The target is a bacterial plasmid stabilization system protein.

Target sequence: MNYTIKLTKRAEKFIDEAGAKVKKQIDDSFIDMLKFYDGTLDHVPDIRLVYGKYEGKILRLRTGKFRILFKIEKNKFVIIVIDIDSRKDVYKKR

Starting antibody Fv, with VH and VL each numbered sequentially: VH: QVQLVESGAEVKKPGSSVKVSCKASGGSSSDRAVSWVRQAPGRGLEWMGRFFPITGRTNYAQNFPGRVTITADKSTSTVYMELRSLTSDDTAVYYCARPESGYFGFVWGQGTMVTVSS VL: AIRMTQSPSTLSASVGDRVTITCRASQTVNIFLAWYQQKPGKAPKLLIYDASDLRSGVPSRFSGSGSGTEFTLTISSLQPDDFATYYCQQLYYSDLLTFGQGTRLEIK

Backbone model:
Amino acid sequence: MNYTIKLTKRAEKFIDEAGAKVKKQIDDSFIDMLKFYDGTLDHVPDIRLVYGKYEGKILRLRTGKFRILFKIEKNKFVIIVIDIDSRKDVYKKR
Amino acid sequence: QVQLVESGAEVKKPGSSVKVSCKASGGSSSDRAVSWVRQAPGRGLEWMGRFFPITGRTNYAQNFPGRVTITADKSTSTVYMELRSLTSDDTAVYYCARPESGYFGFVWGQGTMVTVSS
Amino acid sequence: AIRMTQSPSTLSASVGDRVTITCRASQTVNIFLAWYQQKPGKAPKLLIYDASDLRSGVPSRFSGSGSGTEFTLTISSLQPDDFATYYCQQLYYSDLLTFGQGTRLEIK
């Protein structure tokens, strides 16, 4: 794959403190994200624009119990924040 | 930057088949999906199908039932599209296209003109 | 199956004009929409991806906007090189990629 993943210190800390099961779930989510942008994913990911006036777009992937905040710089995914999305129905609120 | 190079123009008779090739050059990964898109003269773009090199899976557009086969040769990094049972309605330019690194959109081959006439 | 509908089908304009082309999806495609420019005898060329992001080398007079089901391509001051046909494409439903029917931009 031509895309690479870069972690901020904040995202790296979240992963480092996570147990093996959570680390695997996050790795699987990164693989799905890479596959989507390479046109090889066989399902539709829950990626949304986090609207704002930031230079460059900030995107959010919801996967399992996680929210992953990221941006794309050329062929690099910069993972900004990973946190737990404990409210499964928050997606439907305006 | 990757370049997609297609095989040359072809003139075919109705009822025959055509096989167009698409070869990637210039650093593109061979594991990327490849789509085939055609364009009849003066008409719009019509997606025909897609090949996934890693899994060997294909998806075909419904308006070509049983007439399109997309295959690949990994040793030459070449993808092929075969269209069978040609009619004059199949006269078109045939493009290969694939996702471009860094941009969520297609990079395109130069196109292959296929003319179907008696 | 998702349908992509462009309007207008043909647009006549003069150099210097501001032009807007719309693309409507029959169901949400989120932000995963691309715009292509095609000149006669040439392959399509990517202008805009992710609804609003310019591909490197595309002039800043081109802009895109929208999300969900409604998208626009705007050329702020039309140049002679911009007379072409324009296509939108959704990339959200990756197992059935679809194009709009095209908008032919002609010189008035």
């Amino acid at each position: 794959m031509n895309y690479t993943i870069k972690l901020t210190k904040r995202a790296e800390k979240f992963i480092d403190e996570a147990g093996a099961k959570v680390k695997k779930q996050i790795d699987d989510s990164f693989i799905d994200m890479l596959k989507f942008y390479d046109g090889t994913l066989d399902h539709v990911p829950d990626i949304r624009l986090v609207y704002g006036k930031y230079e460059g777009k900030i995107l959010r992937l919801r996967t399992g119990k996680f929210r992953i905040l990221f941006k794309i710089e050329k062929n690099k995914f910069v993972i900004i924040v990973i946190d737990i999305d404990s409210r499964k129905d928050v997606y439907k609120k305006r | 930057q990757v370049q997609l190079v297609e095989s040359g123009a072809e003139v075919k008779k109705p009822g025959s088949s055509v096989k167009v090739s698409c070869k990637a050059s210039g650093g593109s990964s061979s594991d990327r999906a490849v789509s085939w898109v055609r364009q009849a003269p003066g008409r719009g773009l019509e997606w025909m199908g897609r090949f996934f090199p890693i899994t060997g899976r294909t998806n075909y557009a419904q308006n070509f039932p049983g007439r399109v086969t997309i295959t690949a040769d990994k040793s030459t990094s070449t993808v092929y599209m075969e269209l069978r049972s040609l009619t004059s309605d199949d006269t078109a330019v045939y493009y290969c296209a694939r996702p471009e690194s860094g941009y969520f959109g297609f990079v395109w081959g130069q196109g292959t003109m296929v003319t179907v006439s008696s | 199956a998702i349908r992509m509908t462009q309007s207008p089908s043909t647009l006549s304009a003069s150099v210097g004009d501001r032009v807007t082309i719309t693309c409507r999806a029959s169901q949400t495609v989120n932000i995963f929409l691309a715009w292509y420019q095609q000149k006669p005898g040439k392959a399509p060329k990517l202008l805009i991806y992710d609804a609003s992001d310019l591909r490197s080398g595309v002039p800043s007079r081109f802009s895109g906007s929208g999300s969900g089901t409604e998208f626009t391509l705007t050329i702020s001051s039309l140049q002679p090189d911009d007379f072409a046909t324009y296509y939108c494409q959704q990339l959200y439903y990756s197992d059935l990629l679809t194009f709009g029917q095209g908008t032919r931009l002609e010189i008035k």

The structures and outcomes described here all express a model's prediction of the interface, and none was measured at the bench.

Trial 1 made the replacement VL F32→L in CDR-L1 and ranked worse than the starting design. Leucine kept the position hydrophobic but removed its aromatic ring. Neither version could be placed reliably on the target, so no particular contact could be blamed, and the start remained the working design.

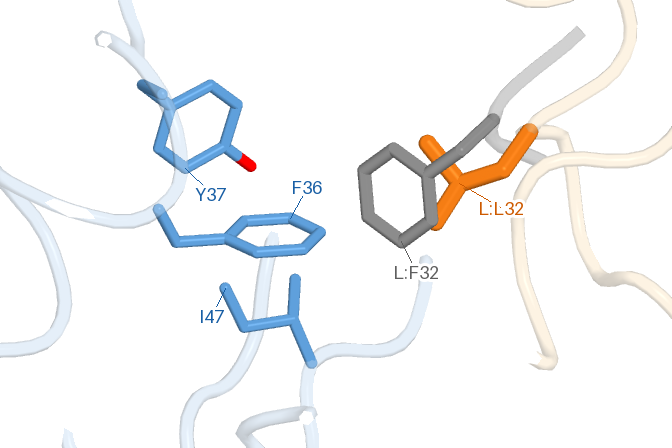
VL F32→L with target F36, Y37 and I47, showing the old side chain in gray, the new one in orange and target residues in blue. Here and below, any dashes link polar atoms that lie close in one sampled model; the text follows the consensus of the predictions, so the two can differ.

Trial 2 introduced VH R32→H/Y103→H, in CDR-H1 and CDR-H3, and was predicted to be harmful. A long cation and a phenol each gave way to a smaller, mostly neutral imidazole. The binding mode stayed uncertain, and the two effects could not be separated.

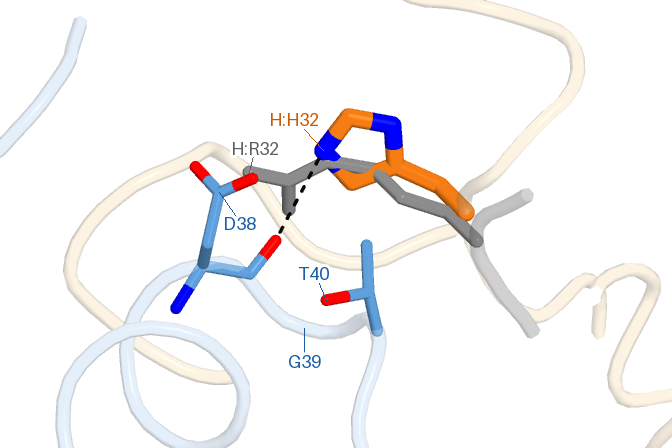
VH R32→H with target D38, G39 and T40, the old binder superimposed on the new pose.

In trial 3, VL F32→N also ranked worse, again without a dependable pose. Since neither a hydrophobic nor a polar substitute had matched phenylalanine, the ring itself may have mattered.

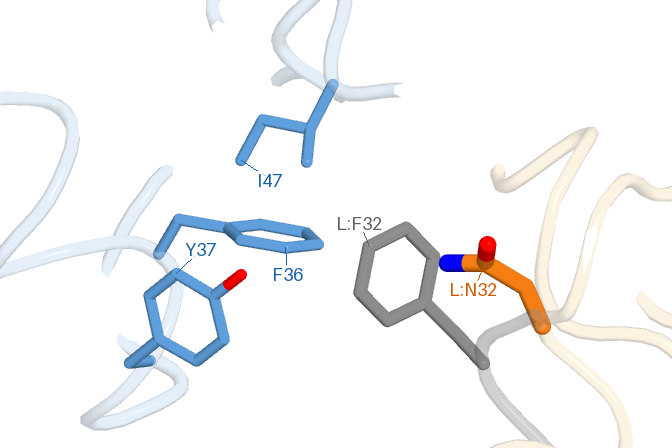
VL F32→N with target F36, Y37 and I47.

Trial 4 placed VH G102→L in CDR-H3 and was predicted to improve binding. A credible pose emerged, with the leucine lying against target Y3, K74 and N75 and its backbone hydrogen-bonded to target Y3. Glycine offers no side chain to bury and leaves a loop flexible, so leucine plausibly supplied both a hydrophobic anchor and some restraint. This became the working design.

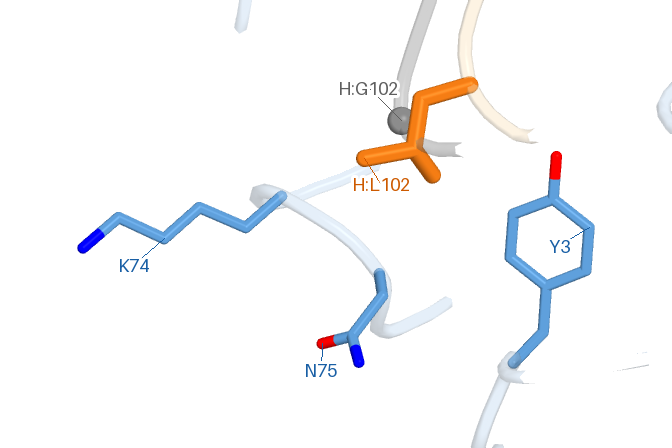
VH G102→L with target Y3, K74 and N75.

Trial 5 combined VH F104→Y with VL L54→D, and the model judged the result far less likely to bind. VH F104 had rested on target F36 and Y37, while VL L54, in CDR-L2, had only grazed target Y54. With a hydroxyl added at one site and a charge at the other, the pose became uncertain again. Either replacement could have been responsible, and neither was kept.

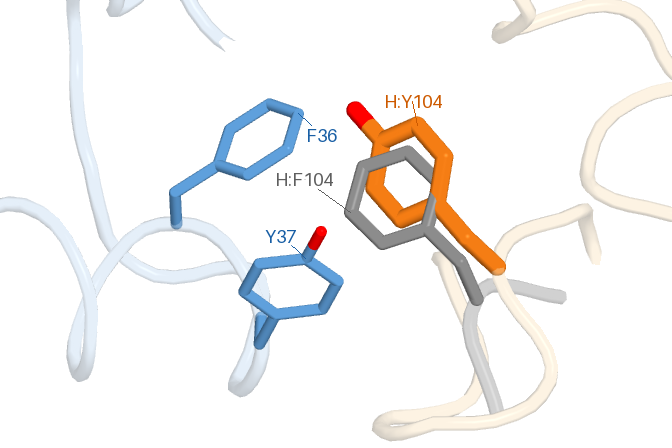
VH F104→Y with target F36 and Y37.

In trial 6, VH P99→R together with VL I31→F ranked far better. The CDR-H3 proline had touched target G39, whereas the arginine donated a hydrogen bond to the backbone of target Y37. In CDR-L1, the isoleucine had reached only target L49, but the broader phenyl ring covered I47, R48, L49 and L59, a largely hydrophobic patch of the target's strands.

The pose also shifted. VH L102 left target K74 and gained F77, and VL D53 came against target K53. A salt bridge from VH R32 to target D38 was lost, as was a hydrogen bond from the VH S101 backbone to target Y3. The wider hydrophobic contact and new backbone bond probably outweighed these losses, although the credit could not be divided. Both replacements entered the working design.

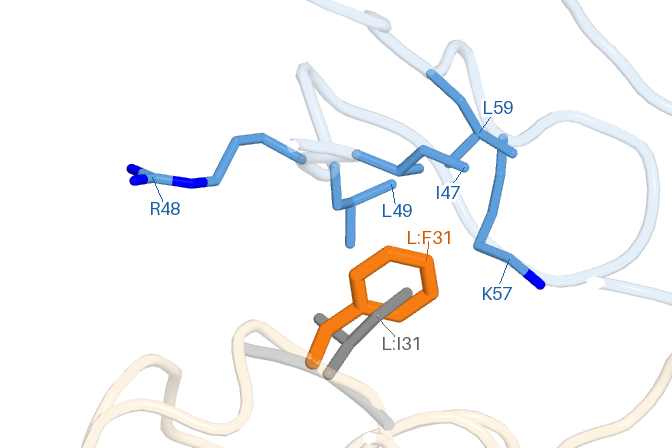
VL I31→F with target I47, R48, L49, K57 and L59.

Trial 7, VL F32→L/Y93→N, was predicted to be severely damaging. VL F32 had bridged target F36 and I47, but leucine scarcely reached F36. In CDR-L3, Y93 had leaned on target V44, and asparagine found no lasting partner. VL Y92 also lost its hold on target F36 and P45, and VL D50 its packing against target K57. A new contact between VL N30 and target R48 evidently did not make up for thinning this aromatic cluster.

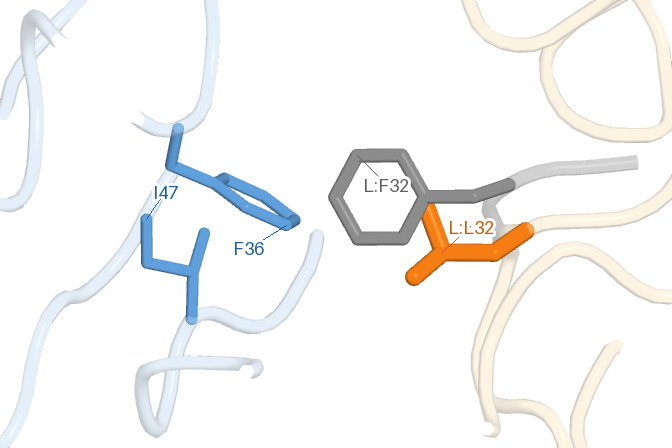
VL F32→L with target F36 and I47.

Trial 8 made the single replacement VH R32→Y, which ranked far worse. The arginine had only brushed target M1 and Y3, and the tyrosine made no consistent contact. So small a change in contacts did not explain the size of the penalty.

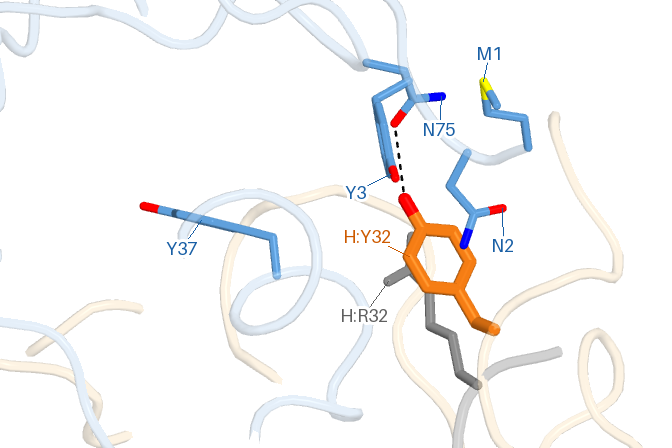
VH R32→Y with target M1, N2, Y3, Y37 and N75.

In trial 9, VH F52→Y in CDR-H2 was predicted to be tolerated, ranking about level with the working design. Both rings lay on the target loop at G39 and T40, so the hydroxyl apparently found room but added nothing useful. Phenylalanine was retained.

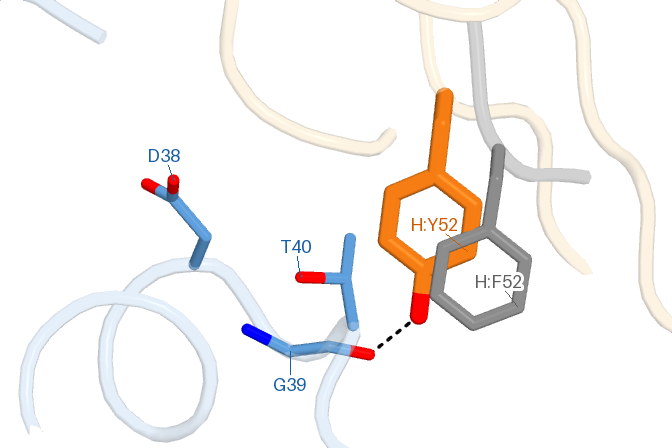
VH F52→Y with target D38, G39 and T40.

Trial 10 introduced VH L102→K and was predicted to impair binding greatly. Leucine had nestled among target Y3, Y37 and F77. Lysine kept the contact with Y3, added a backbone hydrogen bond to it and formed a salt bridge with target E55, but gave up the other aromatic neighbors. Although VH R99 now packed against target Y37, the new interactions seemed a poor exchange for a hydrophobic side chain seated among rings.

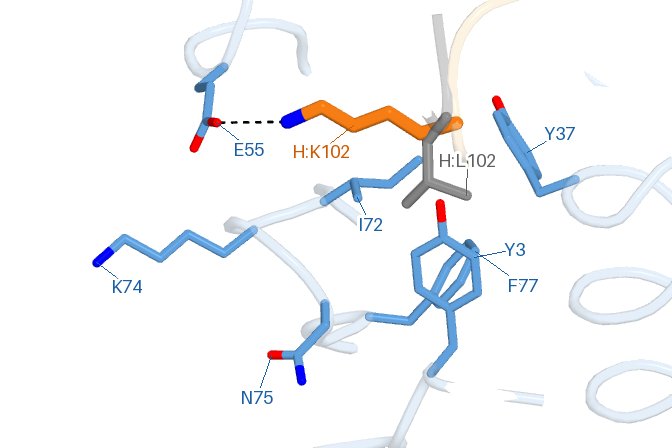
VH L102→K with target Y3, Y37, E55 and F77.

With VL D53→N in CDR-L2, trial 11 ranked far worse. The aspartate had lain against target K53 and Y54, hydrogen-bonded to the Y54 backbone and formed a salt bridge with target K57. Asparagine preserved only the packing on Y54, and VL D50 lost its packing against target K57 as well. Because the two side chains are nearly the same shape, the negative charge was probably what suited this lysine-rich loop.

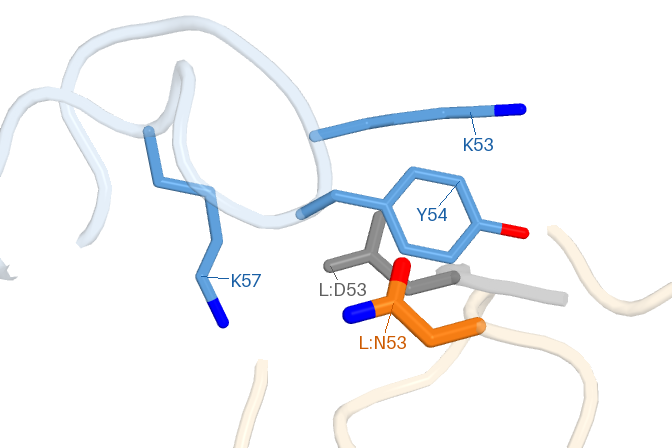
VL D53→N with target K53, Y54 and K57.

Trial 12 tested VH F104→Y alone, and it was predicted to be harmful. The tyrosine stayed on target F36 but lost Y37, and the pose moved. VH R32 gained contacts with target D38 and G39, including a salt bridge to D38. In exchange, the hydrogen bonds from VH R99 to target Y37 and from VL L54 to target Y54 disappeared, along with the packing of VL D50 on target K57. This site seemed to accommodate a hydroxyl less readily than VH position 52 had.

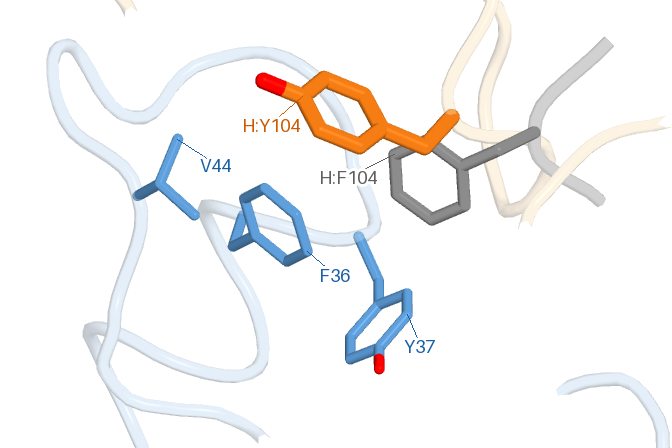
VH F104→Y with target F36, Y37 and V44.

Trial 13, VL D53→L, left the design much less likely to bind, by the model. Leucine touched target Y54 and E55 but could reproduce neither the aspartate's salt bridge nor its hydrogen bond. Neighboring VL D50 and L54 also loosened their grip on the loop. New contacts from VH D31, R32 and L102 to target M1, N75 and I72, respectively, did not compensate. Polar and hydrophobic neutral residues had now both fallen short, strengthening the case for a carboxylate.

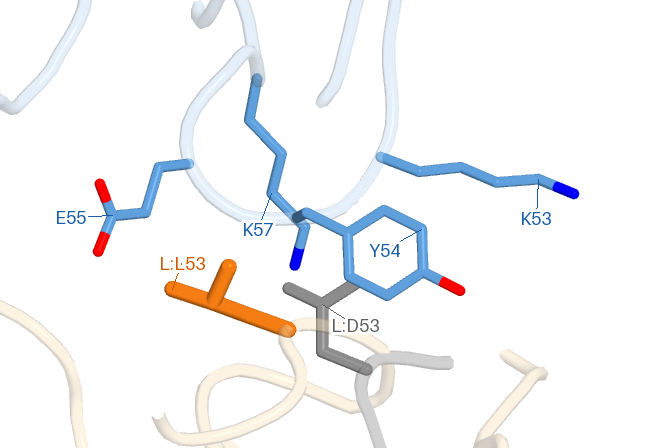
VL D53→L with target K53, Y54, E55 and K57.

In trial 14, VH L102→G with VL Y92→S ranked far worse. Glycine made backbone hydrogen bonds to target Y3 and Y37 but had no side chain to put among the rings. VL Y92 had packed against target F36 and V44 and bonded to the P45 backbone, whereas serine hardly reached V44. The pose shifted, drawing VH R32 and A33 to target D38 and G39 and weakening CDR-L2 packing on the target lysines. The loss of buried surface at both edited sites was a likely cause.

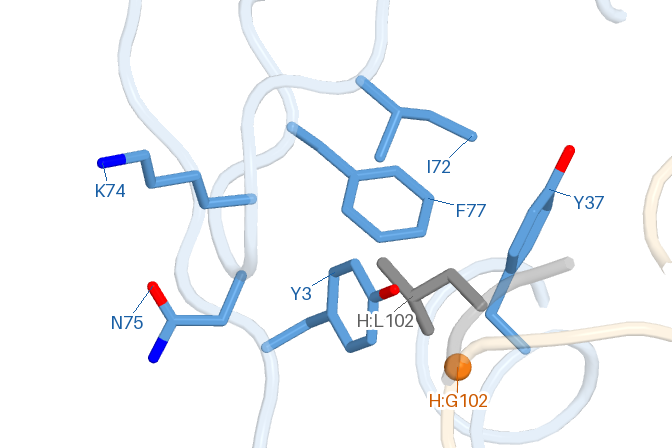
VH L102→G with target Y3, Y37, I72 and F77.

Trial 15 made VL F31→I/Y92→N and was predicted to be strongly damaging. Isoleucine withdrew to target L49 alone, leaving I47, R48 and L59. Asparagine only skimmed target F36 and V44 and missed the hydrogen bond to P45, and VL D50 no longer packed against target K57. The result suggested a need for large rings here, without showing which mattered more.

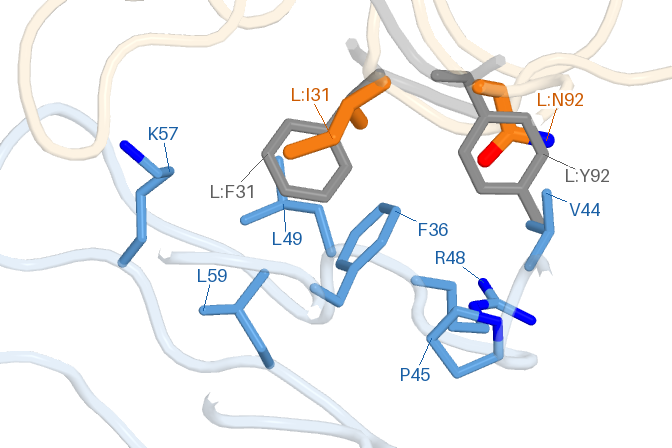
VL F31→I/Y92→N with target F36, V44, P45, R48, L49 and L59.

Trial 16, VH R99→L/L102→Q, ranked far worse. Leucine at 99, lacking a side-chain donor, lost the bond to the target Y37 backbone and made only glancing contact with Y37, D38 and G39. Glutamine at 102 held no stable contact at all. VL S94 gained a hydrogen bond to the backbone of target L41, apparently too little to offset the loss of both CDR-H3 anchors.

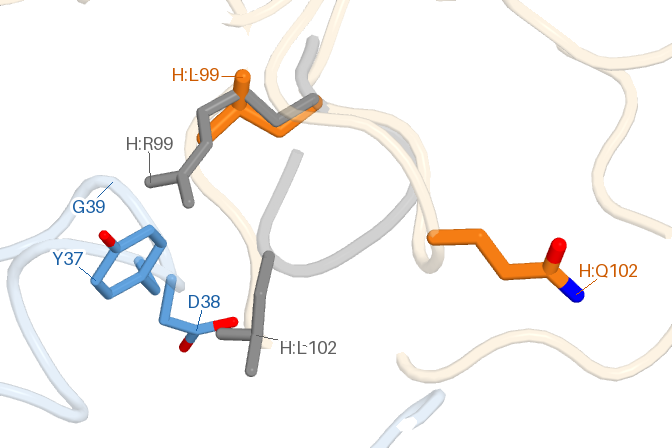
VH R99→L/L102→Q with target Y37, D38 and G39, the old binder superimposed on the new pose.

In trial 17, VH R57→Y/L102→P was predicted to impair binding severely, and no reliable pose remained. VH R57, in CDR-H2, had made no persistent contact, while L102 had engaged target Y3, Y37 and F77. Proline has less reach and constrains the backbone, which made it the likelier culprit, although it was not tested alone.

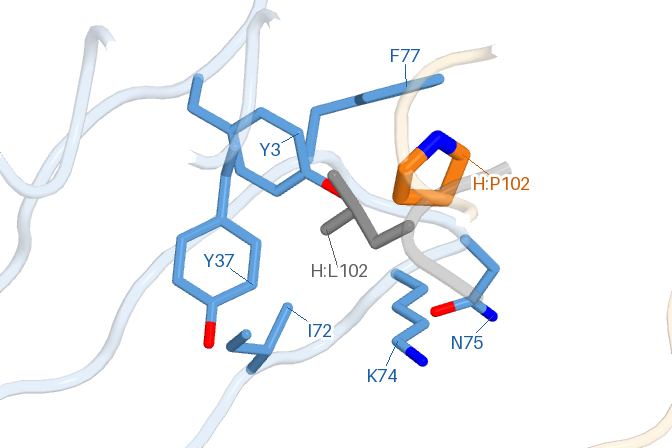
VH L102→P with target Y3, Y37, I72 and F77.

The best design overall was the one from trial 6, carrying VH P99→R/G102→L and VL I31→F. It ranked far better than the start, with a moderately confident predicted interface.

Final sequence: VH: QVQLVESGAEVKKPGSSVKVSCKASGGSSSDRAVSWVRQAPGRGLEWMGRFFPITGRTNYAQNFPGRVTITADKSTSTVYMELRSLTSDDTAVYYCARRESLYFGFVWGQGTMVTVSS VL: AIRMTQSPSTLSASVGDRVTITCRASQTVNFFLAWYQQKPGKAPKLLIYDASDLRSGVPSRFSGSGSGTEFTLTISSLQPDDFATYYCQQLYYSDLLTFGQGTRLEIK

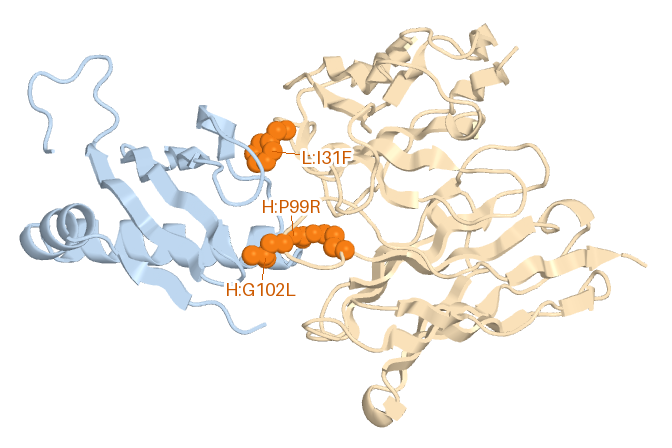
The whole final complex, with the target in pale blue, the binder in pale orange and side chains that differ from the start as orange spheres.

For this target, the predictions favor a broad hydrophobic and aromatic surface supported by a few specific polar contacts. In VH, they favor leucine at 102 among target Y3, Y37 and F77, phenylalanine at 104 against target F36 and Y37, and arginine at 99 to reach the Y37 backbone. Either phenylalanine or tyrosine suits VH 52 over target G39 and T40. In VL, they favor F31 on the target strands around L49, F32 across target F36 and I47, and Y92 and Y93 beside target V44, although the evidence for VH R99 and for VL F31, Y92 and Y93 came from paired replacements. The target's lysine-rich loop is best met by a carboxylate at VL 53, with VL D50 also pairing with target K57.

The predictions argue against shrinking the VL rings, neutralizing VL D53, adding a hydroxyl to VH F104, or putting a polar, charged or very small residue at VH 102. They also favor leaving VH R32 in place despite its sparse contacts. New salt bridges or hydrogen bonds were not predicted to repay the loss of these features.